Engineer: The target is a lysozyme inhibitor from Rhodobacterales, possibly just one domain of it: MKYALTLLTLAGTPAVAQTLDLACTGTAPDWSLTLNGETVEFDYRRTSDLTLMLDTPAVGEAAPRALTLIGRGDSAILILEKTDACRFGTDAGGYDAMVLTQRGETPVLLTGCCLS

The starting design is a 94-residue minibinder: SKKKKKKKELLKDLLDFLKKNIKDFYKKYPDPNSPENILFRILIGHNLIAAAKFAKKNKDKELKKLAKDVIKEFKKADKNDDFKDFLKKILKDL

Predicted complex (target, then binder):
């Protein structure tokens, strides 16, 4: 039983994107975010430690995805879409990035790029 | 595990925060078509899905009850029928 479960989980377990490491930035306003495994550092007005809790593909599309990030009294959604525009001339994965978060009094939507 | 315990604590803190602050947010941004209301509902929707999936996967009765309480508060305050239907679906699955 235990070994059969292990084999099945290796073959078909849907996984949180634990292998996707990202370095993200944006300007006007300045922000940055890093993802390593499930650990996130997010810097916008302050630095927060967040944890990746959920990876949601777009409805009907598998390419864009929303990463739900939750920390102590803090949350954000990182929306990623793979794009050539954010590669900056490298073979690394480039992503158009949006971050929905609430810092201060109102929700904000930040835009930028991630490299993996 | 220690990772599962940390994730539960983060989700519990988030749900407690939401429960305390739902009314004040909807008083500040009452218009369901305003950008702030829309962005808040998107952010909260993803947070609630994360909490509900975690609670179901781990059969966590404490998080289930807290998530249900939070969802009910959002249903009372929100004025968007599509979001209310979404909240009803999460409640049903919990």

How does it sit?

Analyst: Every structure and effect here is computed by prediction, and none is measured. Two binder helices lie against the target's strands. On helix 1, L10 and L14 cover target M53, G71 and I70, while K7, D13 and K28 form salt bridges with target E38, R72 and E105. Helix 2 meets target L54, I77, L100 and P107. This design is our template until a variant improves on it.

Engineer: Take I42L with A50M, on helix 2. I42 rests on target L100, and A50 on target L54. Do these changes disrupt association?

Analyst: Yes, association is predicted to suffer, and no reliable binding position emerges. Methionine may be too long for the space alanine fills, but either change could be responsible.

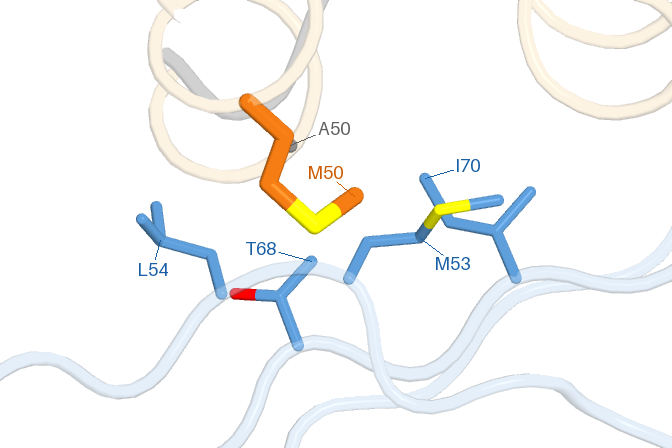
A50M, overlaid on the template's pose near target M53, L54, T68 and I70, with the old side chain gray, the new one orange and target residues blue. Dashes in these pictures mark polar contacts in a single prediction; the text goes by what most predictions agree on, which may be fewer bonds.

Engineer: Next, L43F with K53T. L43 sits against target A76, I77 and L100, while K53 only grazes target L54. Tell me whether binding is better or worse.

Analyst: Worse, in the prediction, with the binder's placement uncertain. L43 has much more contact to lose, so I suspect the bulky ring, though this pair cannot establish that.

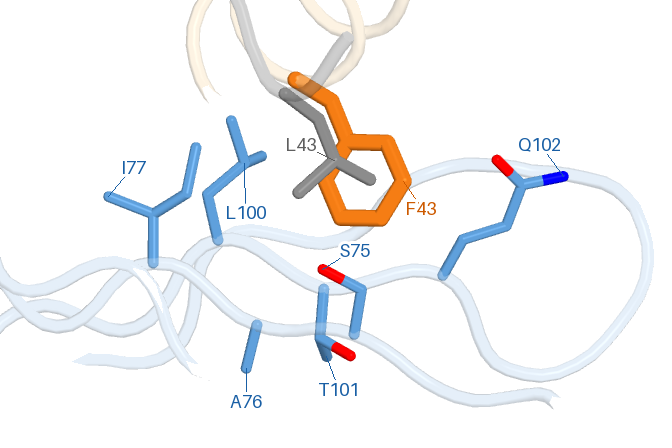
L43F beside target A76, I77 and L100.

Engineer: K7 pairs with target E38 and touches T51 and M53. Binder H46 contacts target I77. With K7W and H46Y, would the binder hold on more firmly?

Analyst: No, less firmly, as modelled, and it finds no convincing orientation. Tryptophan cannot keep the salt bridge, and both side chains grow, so lost charge and crowding are each plausible.

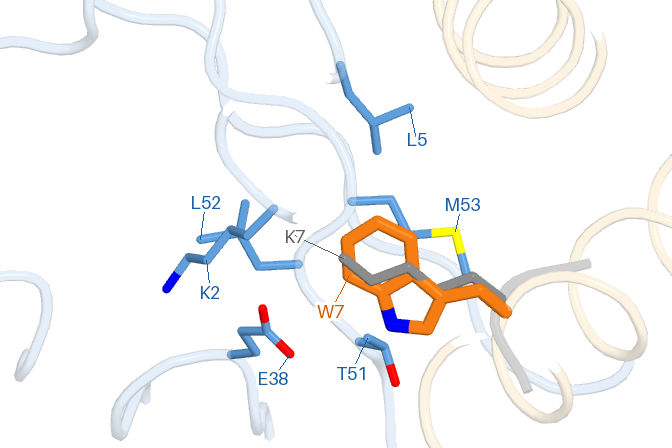
K7W near target E38, T51 and M53.

Engineer: F25 on helix 1 brushes target Q102, and L39 on helix 2 lies on target L100 and P107. Explain whether F25I with L39N gains or loses affinity.

Analyst: Neither; predicted affinity is conserved. Both new residues keep the same partners, though binder A50 loses target L54. Position 39 apparently tolerates a polar side chain of similar size. The template stays.

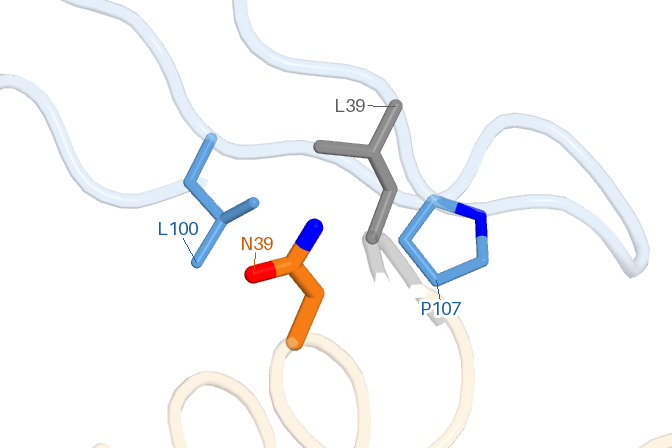
L39N next to target L100 and P107.

Engineer: Y29, in a binder loop, lightly touches target E105 and T106. In your opinion, does Y29R push affinity up or down?

Analyst: Neither direction, by the prediction. Arginine hydrogen-bonds to the backbone of target E105. Binder F40 and H46 gain contacts with target P107 and T68, but binder L43 loses target L100. These shifts may cancel, and the change is not kept.

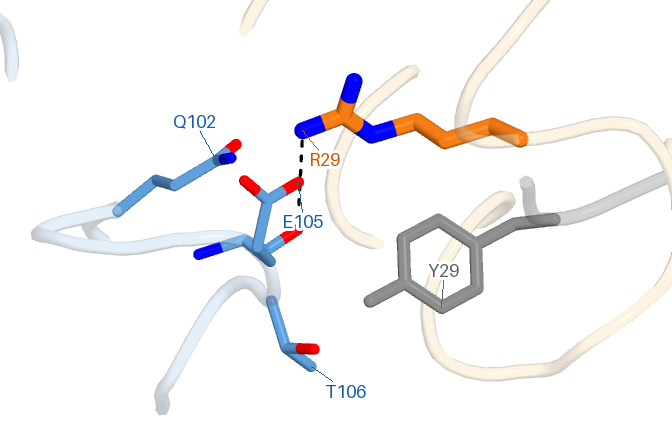
Y29R near target Q102, E105 and T106.

Engineer: Now L43F alone, replacing the leucine against target A76, I77 and L100. Relative to the template, would it be expected to raise or lower binding?

Analyst: Lower it, most likely. The placement again becomes uncertain, so this change needs no help from K53T to do harm. The site seems to fit leucine's shape better than a broad, rigid ring.

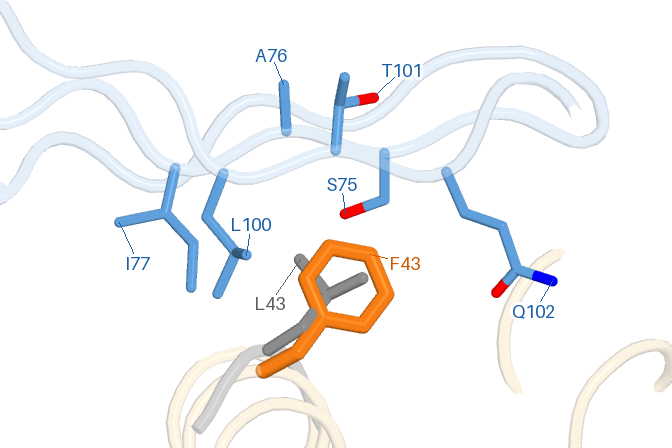
L43F among target S75, A76, I77, L100, T101 and Q102.

Engineer: F17 on helix 1 has no consistent contact with the target. Does F17N disrupt association?

Analyst: No, predicted association is greatly promoted, and this variant becomes the template. Asparagine itself just skims target G73. Binder D13 gains a hydrogen bond to that glycine's backbone, and binder K28 now lies against target E105. Removing a large ring may let the helix settle beside the loop, though the contacts only partly explain so large a gain.

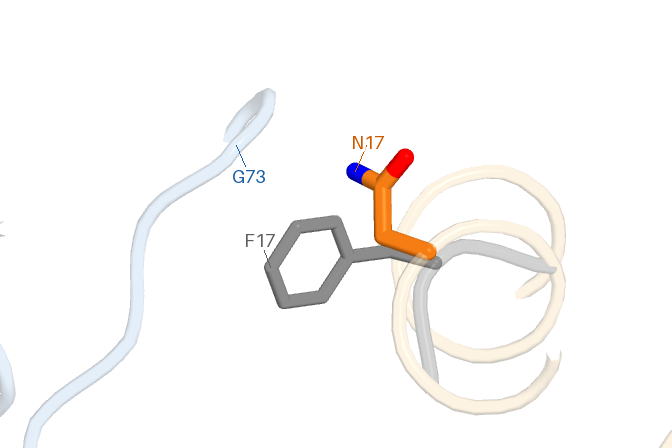
F17N beside target G73.

Engineer: In this template, L14 covers target I70, and L43 meets target A76, I77, L100 and T101. Is binding better or worse with L14P and L43V?

Analyst: Far worse, the prediction says, with no dependable bound arrangement. Proline tends to break helices, and valine has less reach than leucine. Either could undermine the hydrophobic interface.

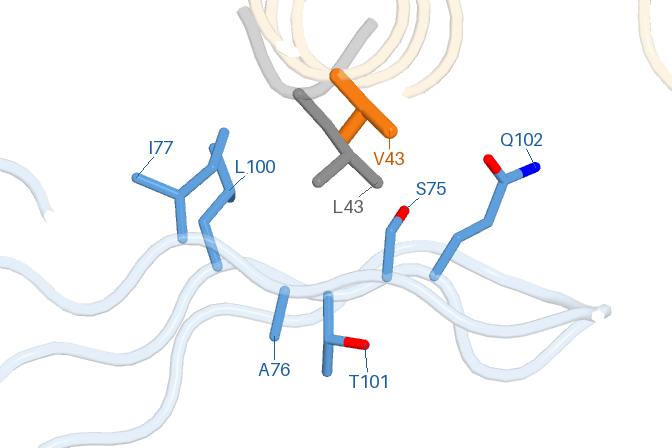
L43V facing target A76, I77, L100 and T101.

Engineer: I49 on helix 2 leans on target L54. Would I49R make the binder hold more firmly?

Analyst: No, about as firmly as before, computationally. Arginine still lies on that leucine, presumably using its hydrocarbon stem. Binder A50 and K53 gain packing while K28 and F40 lose some. We keep isoleucine.

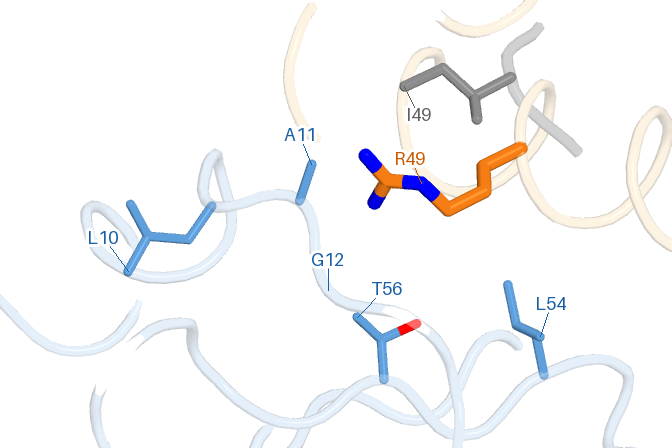
I49R near target L54 and T56.

Engineer: L11 on helix 1 contacts target M53. Does the L11F variant gain or lose affinity?

Analyst: Neither; modelled affinity holds about level. The ring reaches target I70 as well as M53, but binder K7 loses target T51 and binder I49 loses target L54. There seems to be room for it without a net benefit, so the template stands.

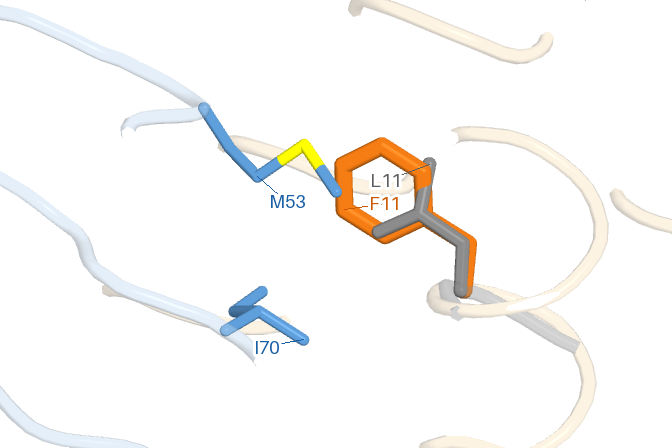
L11F against target M53 and I70.

Engineer: What is your view of L14F, replacing the leucine on target I70? Does affinity go up or down?

Analyst: Sharply down, as predicted. Phenylalanine makes only glancing contact with that isoleucine, and a new salt bridge from binder K3 to target E38 does not compensate. The ring probably cannot nestle where leucine does.

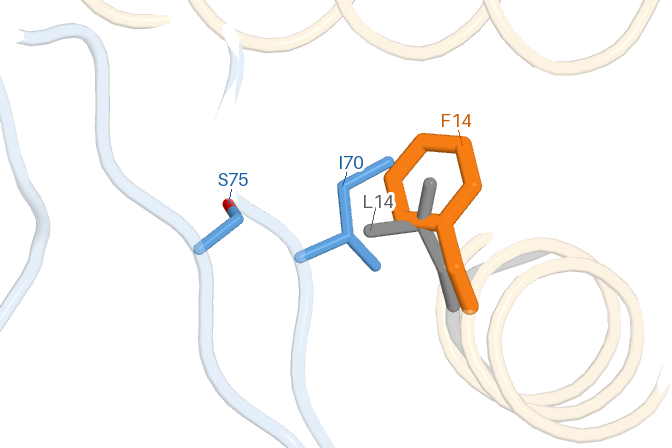
L14F near target I70 and S75.

Engineer: L10 lies across target M53, I70, G71 and R72. Would L10I be expected to raise or lower binding?

Analyst: Lower it, most likely by a lot. Isoleucine keeps the other partners but loses target R72. It is the same size as leucine but branches nearer the backbone, which suggests that exact shape matters here.

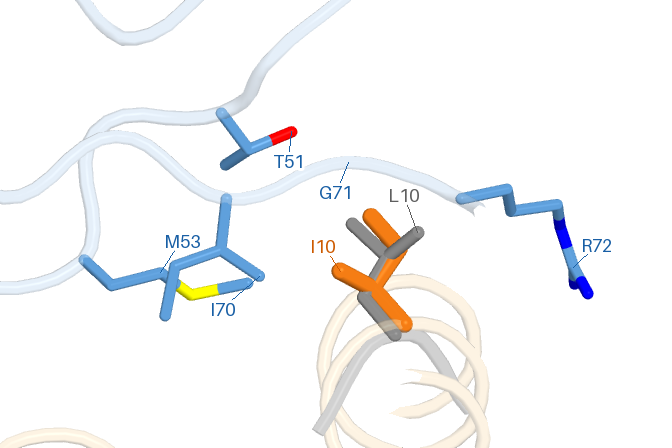
L10I beside target M53, I70, G71 and R72.

Engineer: Consider K3Y with L10F. K3 only brushes target E38, and L10 covers that same patch from target M53 to R72. Is association disrupted?

Analyst: Yes, severely, in the prediction. Y3 grazes target E38 and T39. F10 keeps leucine's partners and adds target D49, L50 and T51, while binder K6 and E9 form salt bridges with target D49 and R72. These richer contacts don't explain the loss. Position 10 may again need leucine's shape, but K3Y could contribute.

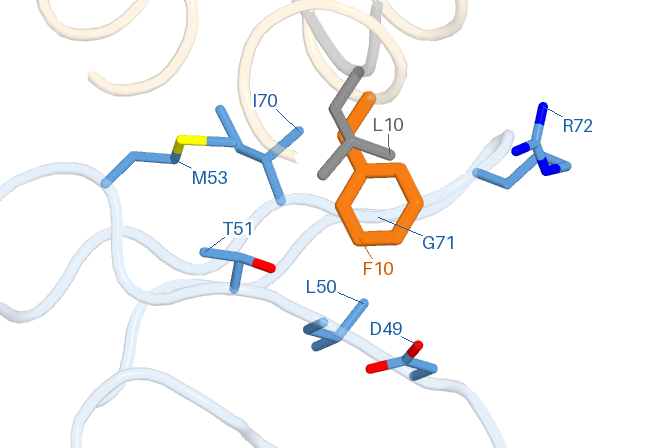
L10F amid target D49, T51, M53, I70 and R72.

Engineer: Then K7E with L43I. K7 bridges to target E38 and touches T51 and M53; binder L43 meets target A76, I77, L100 and T101. Better or worse?

Analyst: Predicted binding is much worse. E7 puts a negative charge near target E38, although binder K3 now pairs with that glutamate. I43 loses target A76, and binder L10 and K28 also shed packing. Repulsion and altered shape are both plausible, and this variant cannot separate them.

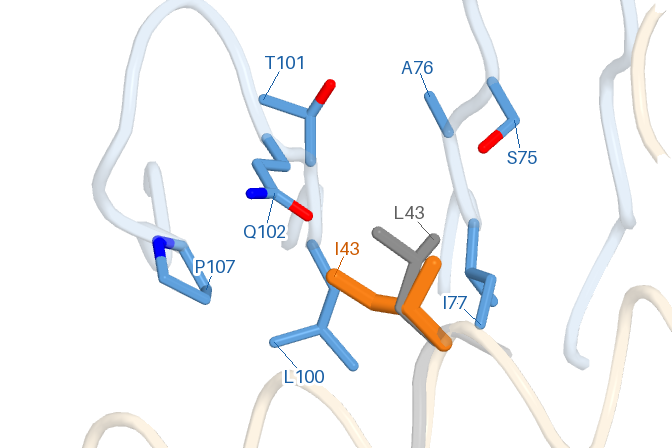
L43I near target A76, I77, L100 and T101.

Engineer: L11 touches target M53, and H46 touches target I77. With L11F and H46F together, would the binder hold more firmly?

Analyst: Yes, it is predicted to, and both changes enter the template. F11 spans target M53 and I70, while F46 spreads over target T56, A66 and I77. Binder K3 and K53 gain contacts with target E38 and L54, and binder K7 loses target T51. Since L11F alone is neutral, H46F probably drives the gain, perhaps only with F11 present. A nonpolar ring would suit this largely hydrophobic patch. The earlier tyrosine there adds a hydroxyl and comes with K7W, so it does not contradict this.

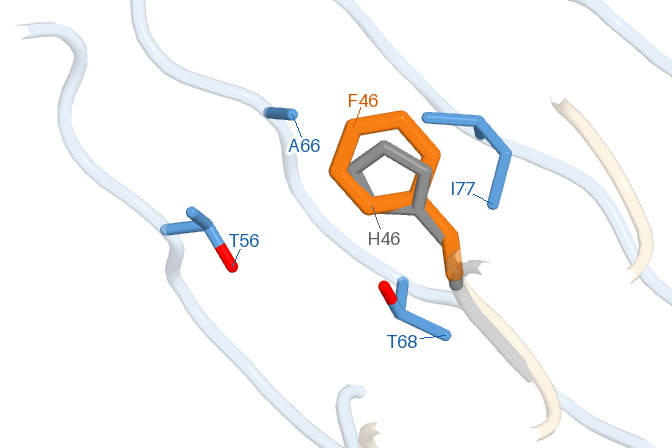
H46F against target T56, A66, T68 and I77.

Engineer: On this template, try L14F with K72D. L14 still covers target I70, and binder K72, on helix 3, has no lasting target contact. Is affinity gained or lost?

Analyst: A great deal of predicted affinity is lost. D72 makes no steady contact either. F14 does pack against target I70 this time, as does binder N47, but binder L10 loses target R72. Given its earlier solo result, L14F is the likelier cause.

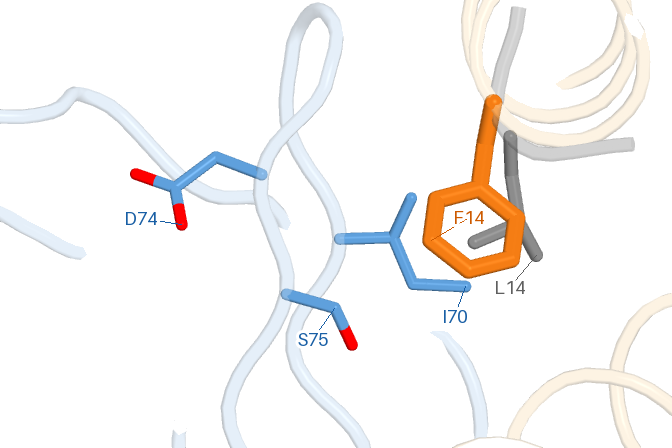
L14F beside target I70, D74 and S75.

Engineer: Y29 now hydrogen-bonds to target T106, and F40 on helix 2 rests on target Q102. Do you see Y29H with F40Y pushing affinity up or down?

Analyst: Neither way, the predictions suggest. H29 only skims target T106, Y40 keeps target Q102 and adds P107, and binder E36 shifts from target P107 to T106. This edge seems accommodating, and the template is unchanged.

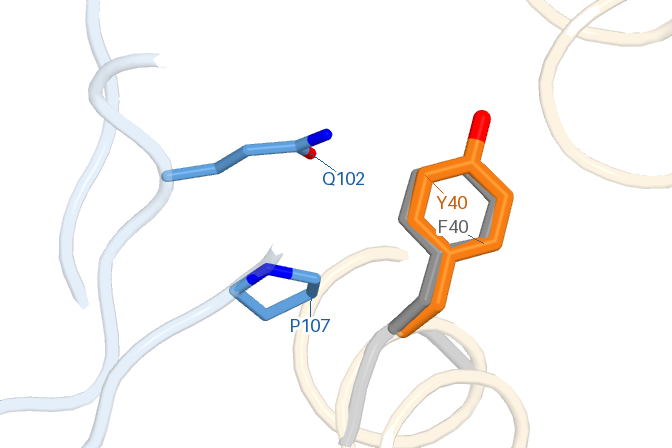
F40Y next to target Q102 and P107.

Engineer: N17 lightly touches target G73, and L39 lies on target L100 and P107. Would N17D with L39V be expected to raise or lower binding?

Analyst: Lower it greatly, most likely. V39 keeps its partners and adds target Q102, but D17 has no steady contact. Binder D13 loses its hydrogen bond to target G73, and binder K3 and F25 lose contacts too. A negative charge may be unwelcome beside that loop, although valine's poor fit in helices could also matter.

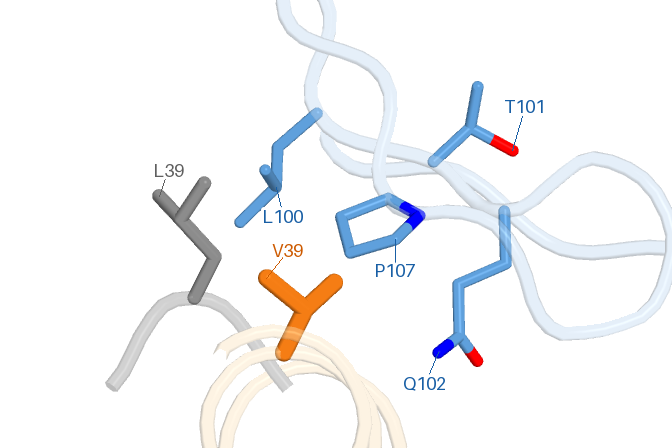
L39V near target L100, Q102 and P107.

Engineer: Which design comes out best overall?

Analyst: The one carrying L11F, F17N and H46F. It is predicted to bind far better than the start, with a confidently modelled interface: SKKKKKKKELFKDLLDNLKKNIKDFYKKYPDPNSPENILFRILIGFNLIAAAKFAKKNKDKELKKLAKDVIKEFKKADKNDDFKDFLKKILKDL

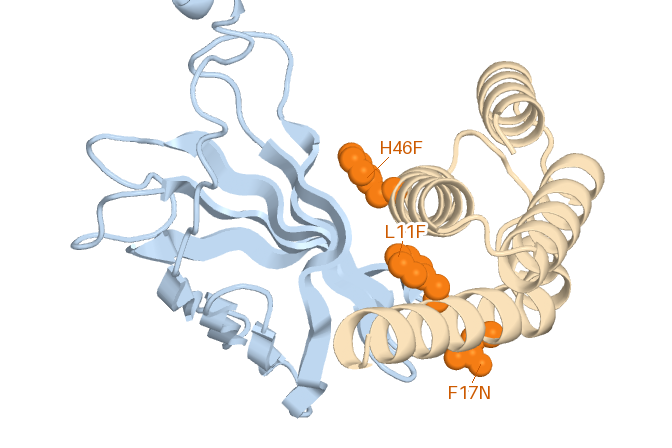
The whole final complex, with the target pale blue, the binder pale orange and side chains that differ from the start as orange spheres.

Engineer: So what does this target want from a binder?

Analyst: The predictions favor closely fitted hydrophobic side chains on its strands: leucines at binder positions 10 and 14 over target M53 and I70, and leucine at 43 against target I77 and L100. Phenylalanine at 46, tested alongside phenylalanine at 11, suits the patch at target T56, A66 and I77. The largest gain comes from small, neutral asparagine at 17, beside target G73.

Around that core, the best design pairs binder K3 and K7 with target E38, binder D13 with target R72, and binder K28 with target E105. Binder positions 29 and 49 tolerate arginine without benefit.

The predictions argue against phenylalanine at binder 14 or 43 and isoleucine at 10. Proline at 14 and negative charge at 7 or 17 also look risky, though each appears only with another change. Extra contacts alone do not reliably improve predicted binding.